Scientist: The target is a DUF1828 domain-containing protein from Bacillales, with this sequence: MRELNLTDEEAKTLIEMLKMLLQKYNIDLKPDNKGVINLKGEITGEFFLHYYTPRYRDDKISIHLRDKETNHNLVRVNIDPVGFHNNADGVTIAGNRILLFSSEEWVRKKEKGDDKTHVRAFNLPSQFTDTSSLEQVFLDFIEYINVKREGKITFAGLI

The starting minibinder is: DDDDDDPNSPSSRERRAARRFLLKFIKQYVKQAKRTKGRKSEAEQQADYRIILALAAQLLALQ

Modelled complex:
Amino acid sequence: MRELNLTDEEAKTLIEMLKMLLQKYNIDLKPDNKGVINLKGEITGEFFLHYYTPRYRDDKISIHLRDKETNHNLVRVNIDPVGFHNNADGVTIAGNRILLFSSEEWVRKKEKGDDKTHVRAFNLPSQFTDTSSLEQVFLDFIEYINVKREGKITFAGLI
Amino acid sequence: DDDDDDPNSPSSRERRAARRFLLKFIKQYVKQAKRTKGRKSEAEQQADYRIILALAAQLLALQ
């Protein structure tokens, strides 16, 4: 079981901090792909951005940002029109969603003996403007976590 | 409040100066924390990280 090593305010600072790509990435979002992108915070911090597109679906993606120092999941976006997430307080978020680090969610799930990811789900914010394009979802996520692109992101199989 | 959008107002100049000093201080703190990391317990390393994040939050508030 992972110790709770961040407050909500600290997680927000890490999400908002300007981040830079350490190299160029050619990203394949066709079904059955995954990858990890390394990010460095301008002020401090190092991060892993994980993405995953499942087999047999071309309309689903999971993308999340992880703080390297504490290994906490800071923010995740799931594009999955038929999926859902149950928050510890009984609220269910169906369909496309964003999940944020929450110390309250961690505490409630620890009290229930749940050792899974301690993030809280919300409806996908309007900042994600085109959920039919996984590439656009990826770019909107990059903007959400404040990454300076500098032309370092390209997508495989697009013109 | 009226001066928040004026880049040449006294409050704007003071905010930018505070930002520059704070960023310099954070960079020095991070450098020192990295230099001493191998001689510190895990709890001491985490305390340094929390201090750095608190300072970073202050820097972001000065934007």

The structures and binding effects that follow, however plausible, are predicted rather than measured.

The first design mutates the binder with L60I. In helix 2, L60 rests against the target's T13 and I43. What happens?

Colleague: The mutation is predicted to be harmless but brings no gain, so the starting design remains the incumbent, our best so far. I60 only grazes the target's T13, M17 and I43. The position seems to tolerate a differently branched hydrophobic side chain of the same size.

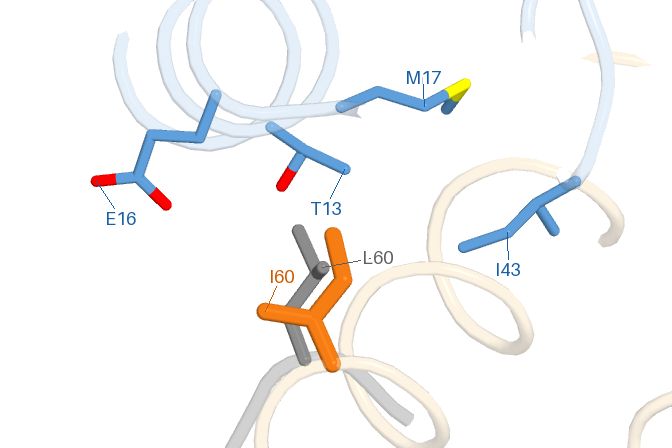
L60I, with the old side chain in gray, the new one in orange, and target residues T13, E16, M17 and I43 in blue. Throughout, dashed lines are the polar contacts of just the one model drawn; the text goes by what most predictions agree on, which may be fewer bonds.

Scientist: What about I26E+R50H? I26, in helix 1, touches target I43. R50, in helix 2, lies against target E10, forms a salt bridge with it and hydrogen-bonds to the target's backbone at N5.

Colleague: This design is expected to be a weaker binder, and it has no reliable modelled placement on the target. Glutamate puts a charge beside a hydrophobic residue, while histidine is shorter than arginine and mostly neutral. Either could be responsible.

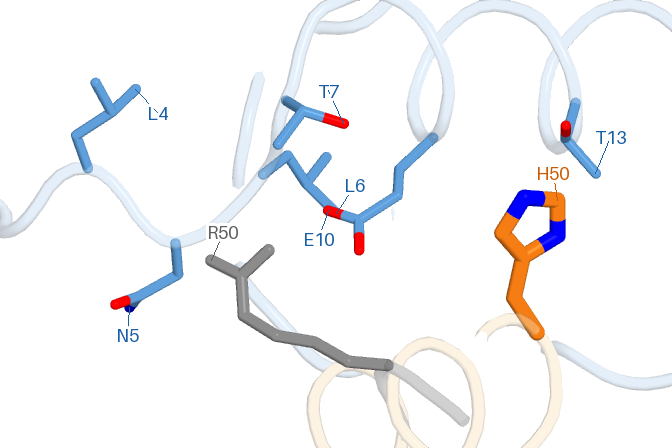
R50H, overlaid on the earlier design's pose, near target N5, L6, T7 and E10.

Scientist: And Y49F+R50K? Y49 hydrogen-bonds to target D67 and sits against D67, E69 and T70, while R50 holds the target's E10 and N5.

Colleague: Together they are predicted to be harmful, and the new contacts are uncertain. Phenylalanine lacks the hydrogen-bonding hydroxyl, and lysine keeps arginine's charge without its broad guanidinium group. Weakened polar contacts are a plausible cause, though I can't separate the two mutations.

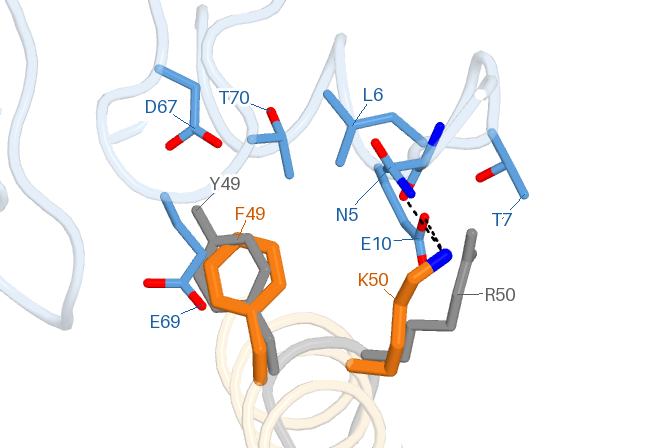
Y49F+R50K beside target N5, E10, D67, E69 and T70.

Scientist: Next is I26H+K27F+L60F. I26 contacts target I43, K27 brushes target E42, and L60 meets target T13 and I43.

Colleague: Binding is expected to be weaker than the incumbent's. No dependable bound arrangement emerges, so I can only suggest that the rings fit poorly around the target's I43, or that losing a positive charge near its E42 costs something.

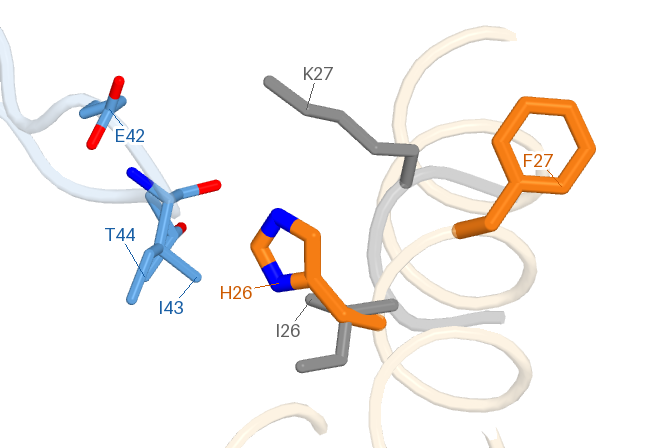
I26H+K27F, overlaid on the earlier design's pose, with target E42, I43 and T44.

Scientist: How does D5R+R50P+L60T fare? D5 is in a binder loop with no lasting target contact. R50 engages target E10 and N5, and L60 touches target T13 and I43.

Colleague: The combination is predicted to be harmful, leaving the binder's position unclear. Proline cannot form the salt bridge and tends to break helices, and threonine offers less hydrophobic surface than leucine. Both are suspects, but neither is tested alone.

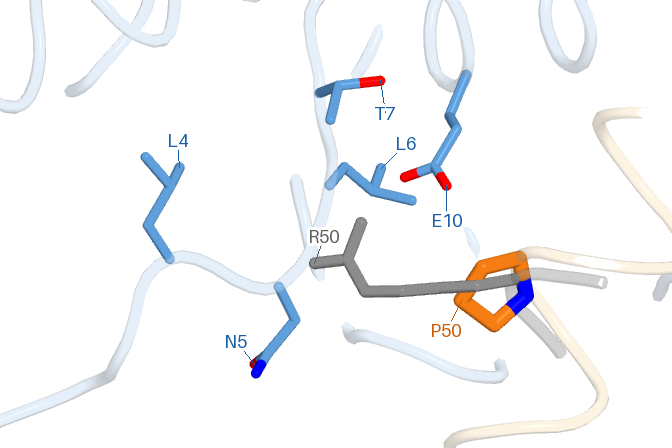
R50P near target L4, N5, L6, T7 and E10.

Scientist: What does I26V do? The isoleucine lies against target I43.

Colleague: It is predicted to be helpful, and this design becomes the incumbent. V26 is still hydrophobic but one carbon smaller, and it only skims the target's I43. That lighter contact doesn't explain the gain.

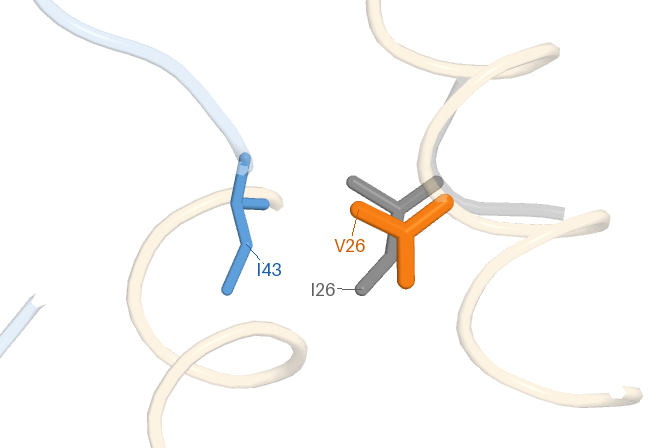
I26V beside target I43.

Scientist: On that background comes Y49R. The tyrosine has its hydrogen bond to target D67 and leans on D67, E69 and T70.

Colleague: We expect a stronger binder, so Y49R is carried forward. R49 forms a salt bridge with the target's D67 and stays against its E69. With two acidic residues so close, this patch probably suits a long, positively charged side chain better than a neutral ring.

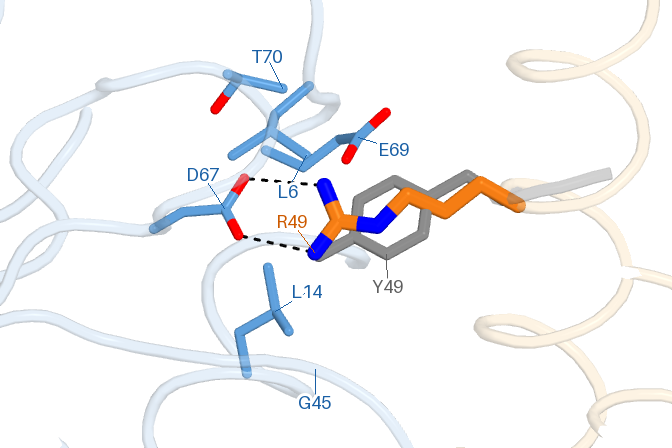
Y49R with target residues including D67, E69 and T70.

Scientist: Then L23K+A56T? L23, in helix 1, has no consistent target contact, and A56, in helix 2, touches target I43.

Colleague: This pair is predicted to be helpful, and both join the incumbent. K23 makes a salt bridge to target E42 and lies along I43, while T56 meets target T13 and M17. Elsewhere, the binder's V26 and K27 settle against target I43, and its L60 reaches target E16. The new charge pair and a snugger fit may both contribute, so neither mutation gets sole credit.

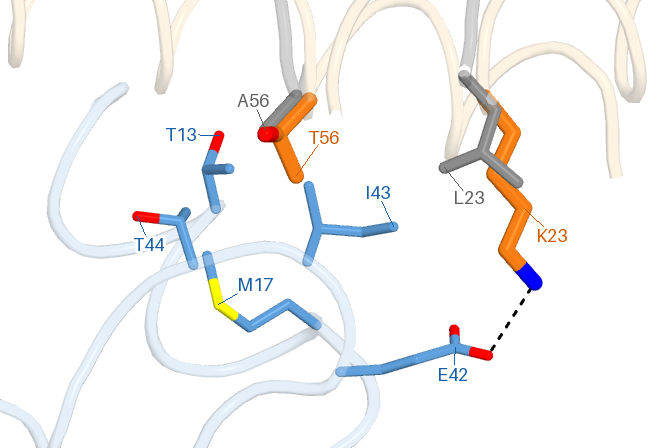
L23K+A56T among target T13, M17, E42, I43 and T44.

Scientist: What about L60I in this setting, where L60 rests on the target's E16 and M17?

Colleague: Again it is predicted to be harmless, with no advantage, and the incumbent keeps leucine. I60 touches the same two residues, which suggests that either aliphatic side chain can cover this spot.

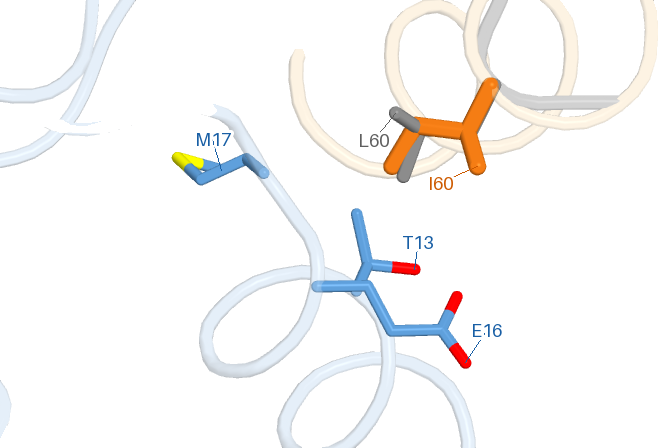
L60I next to target T13, E16 and M17.

Scientist: Consider R50N+T56N+L60Q. On the target, R50 holds E10 and the N5 backbone, T56 contacts T13 and M17, and L60 contacts E16 and M17.

Colleague: That design is expected to be a far weaker binder, with no trustworthy picture of the complex. Asparagine at 50 cannot make a salt bridge, and the other two amides bring polar groups to the area around the target's M17. It may be losing charge pairing and hydrophobic packing at once.

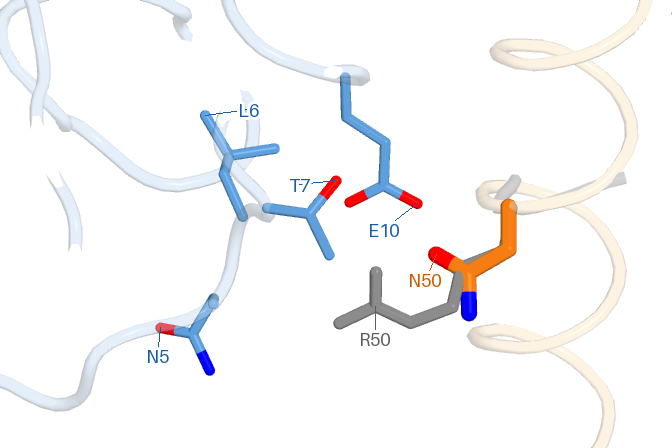
R50N, overlaid on the earlier design's pose, near target N5, L6, T7 and E10.

Scientist: And V26F+T56S+L60H? V26 sits against target I43, T56 against target T13 and M17, and L60 against target E16 and M17.

Colleague: These are predicted to be very harmful together. F26 does reach the target's I43 and T44, but S56 keeps only faint contact with its T13 and M17, and H60 has no stable partner. Losing threonine's methyl group and leucine's hydrophobic surface may loosen helix 2, though the bulky phenylalanine could also shift the fit.

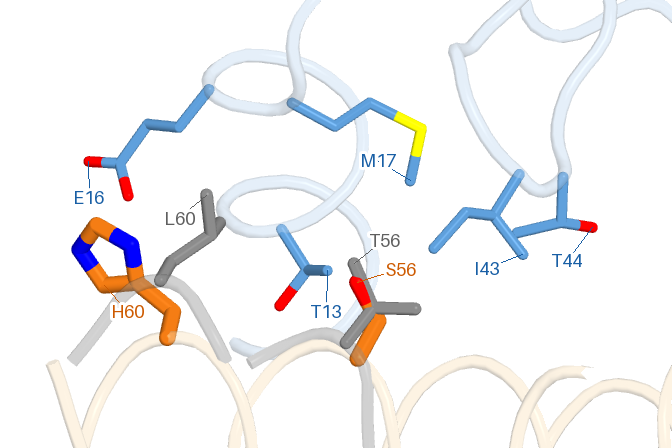
T56S+L60H with target T13, E16, M17, I43 and T44.

Scientist: What happens with R16Q? R16 is in helix 1 and makes no persistent contact with the target.

Colleague: Predicted binding is about the same, so the incumbent stands. Q16 doesn't engage the target either, and the charge at this position appears to matter little.

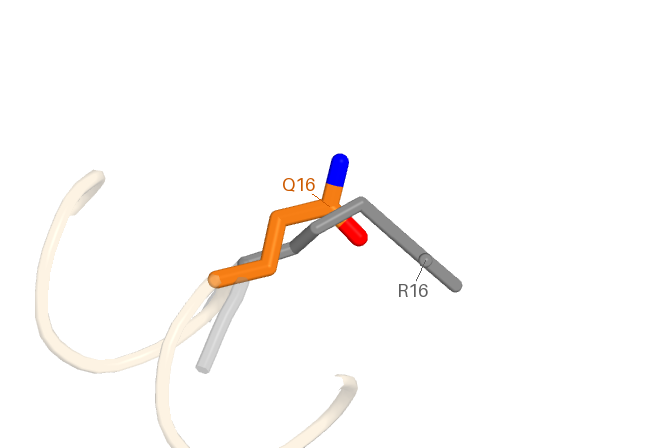
R16Q, with no target residue close enough to be drawn.

Scientist: Now D2P+D3P+F21E. The aspartates are in the binder's N-terminal loop and F21 is in helix 1. None touches the target steadily.

Colleague: The set is predicted to be helpful, and all three enter the incumbent. The new residues also lack steady target contacts, so the interface offers no explanation. Prolines might restrain the loop, and glutamate might suit the helix surface, but that is speculation.

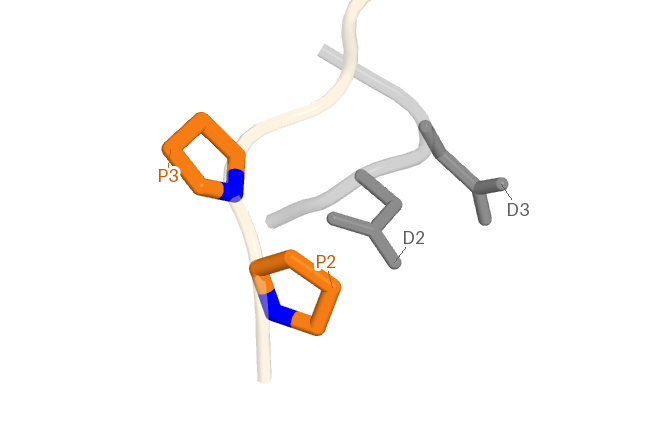
D2P+D3P, with the old binder overlaid on the new pose and no target residue near enough to draw.

Scientist: How about K37R+T56F+L59W? K37, in helix 1, has no regular target partner. T56 meets target T13 and M17, and L59, in helix 2, rests on target I43.

Colleague: A much weaker binder is expected. R37 just brushes target E69, F56 contacts target M17 and I43, and W59 makes no lasting contact. The binder's A57 also loses target T13, and its L60 loses target E16 and M17. The large rings may prop this end of helix 2 away from the surface.

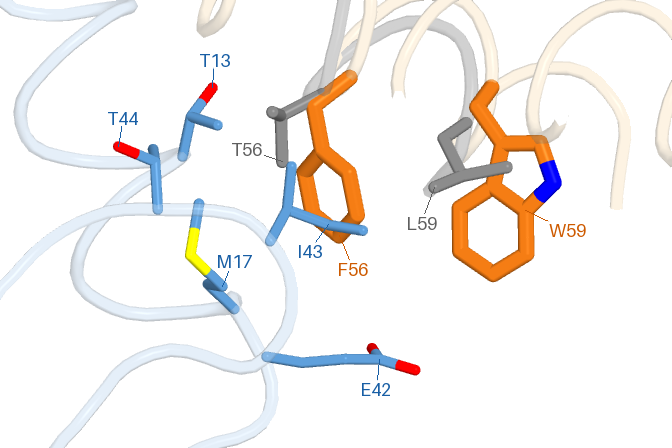
T56F+L59W near target T13, M17, E42, I43 and T44.

Scientist: What of R49K? R49 has a salt bridge to target D67 and lies against E69.

Colleague: It is predicted to be harmful, so arginine stays. K49 still touches the target's E69 and forms a salt bridge there, but gives up the one to D67. Positive charge alone seems insufficient. Arginine's longer reach and forked tip probably matter for engaging D67.

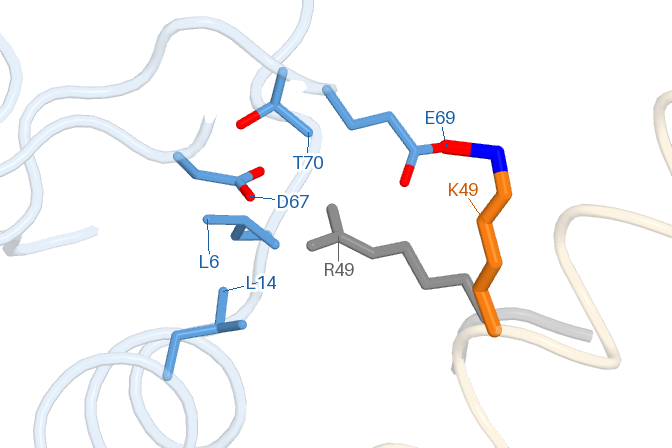
R49K with target L6, L14, D67, E69 and T70.

Scientist: Take V26D+R49I+L53R. V26 touches target I43, R49 engages target D67 and E69, and L53, in helix 2, nestles against target E10 and L14.

Colleague: This is predicted to be very harmful, and the binder's placement can't be established. Aspartate and arginine bring charges toward the target's hydrophobic I43 and L14, while isoleucine cannot pair with its D67. Any of those mismatches could contribute.

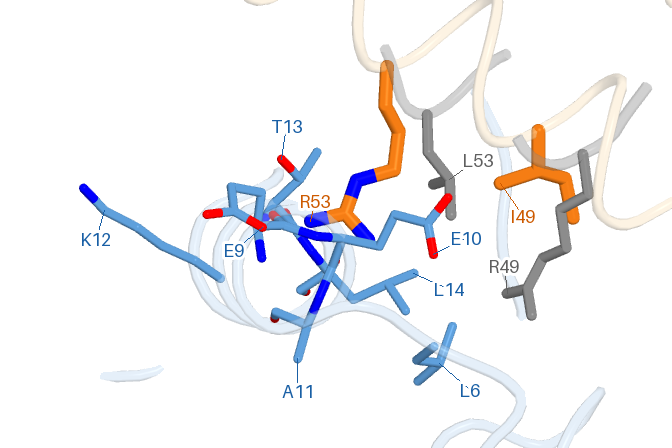
R49I+L53R, overlaid on the earlier design's pose, with target residues including L6, E10, T13 and L14.

Scientist: And V30I+R50K+A57L? V30, in helix 1, grazes target I43 and T44. R50 lies along target E10 in a salt bridge, and A57 touches target T13.

Colleague: The design is expected to bind far more weakly. I30 contacts target I43, K50 keeps the E10 salt bridge without the packing, and L57 meets target E9 instead of T13. The binder's V26 and L60 lose target I43 and M17, respectively. Extra bulk at 30 or 57 may displace the binder, or lysine may replace arginine poorly. R50K appears in two designs predicted to be weaker, but never alone.

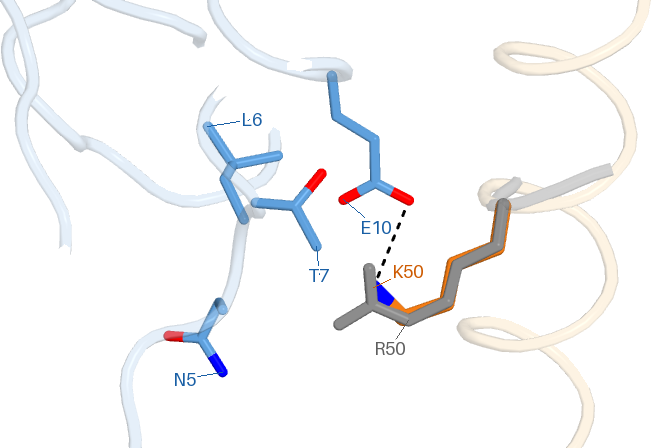
R50K beside target N5, L6, T7 and E10.

Scientist: Which design is best overall?

Colleague: The one carrying D2P+D3P+F21E+L23K+I26V+Y49R+A56T. It is expected to be a far stronger binder than the start, and its interface is modelled with confidence. Its sequence is: DPPDDDPNSPSSRERRAARRELKKFVKQYVKQAKRTKGRKSEAEQQADRRIILALTAQLLALQ

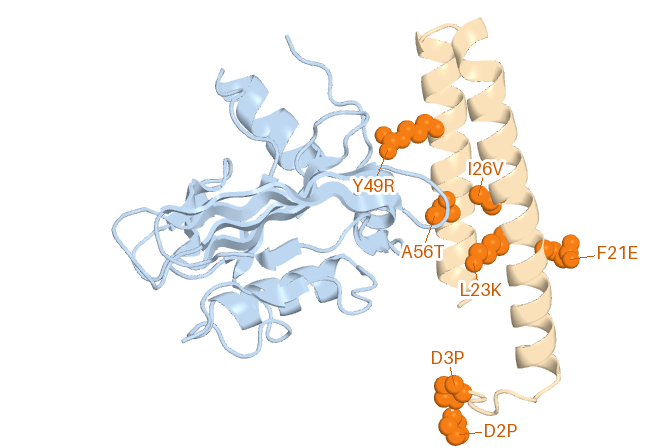
The whole final complex, with the target in pale blue, the binder in pale orange and the side chains that differ from the start as orange spheres.

Scientist: So what does this target want from a binder?

Colleague: The predictions favor compact, mostly hydrophobic side chains bordered by positive charges. The binder's R49 pairs with target D67, R50 with target E10, and K23 with target E42. The evidence is clearest at 49, where single mutations put arginine ahead of both tyrosine and lysine.

For packing, the binder's V26 and L59 cover target I43, I52 meets target T44, and L53 meets target E10 and L14. Its small T56 and A57, together with L60, fit the target surface formed by T13, E16 and M17. Valine is favored over isoleucine at 26, while leucine and isoleucine serve about equally at 60.

The predictions disfavor designs that replace R50, put charges at 26 or 53, add bulky side chains at 56, 57 or 59, or make 60 polar. Those cautions all come from combined mutations, so they describe patterns to avoid without settling the cost of any single change.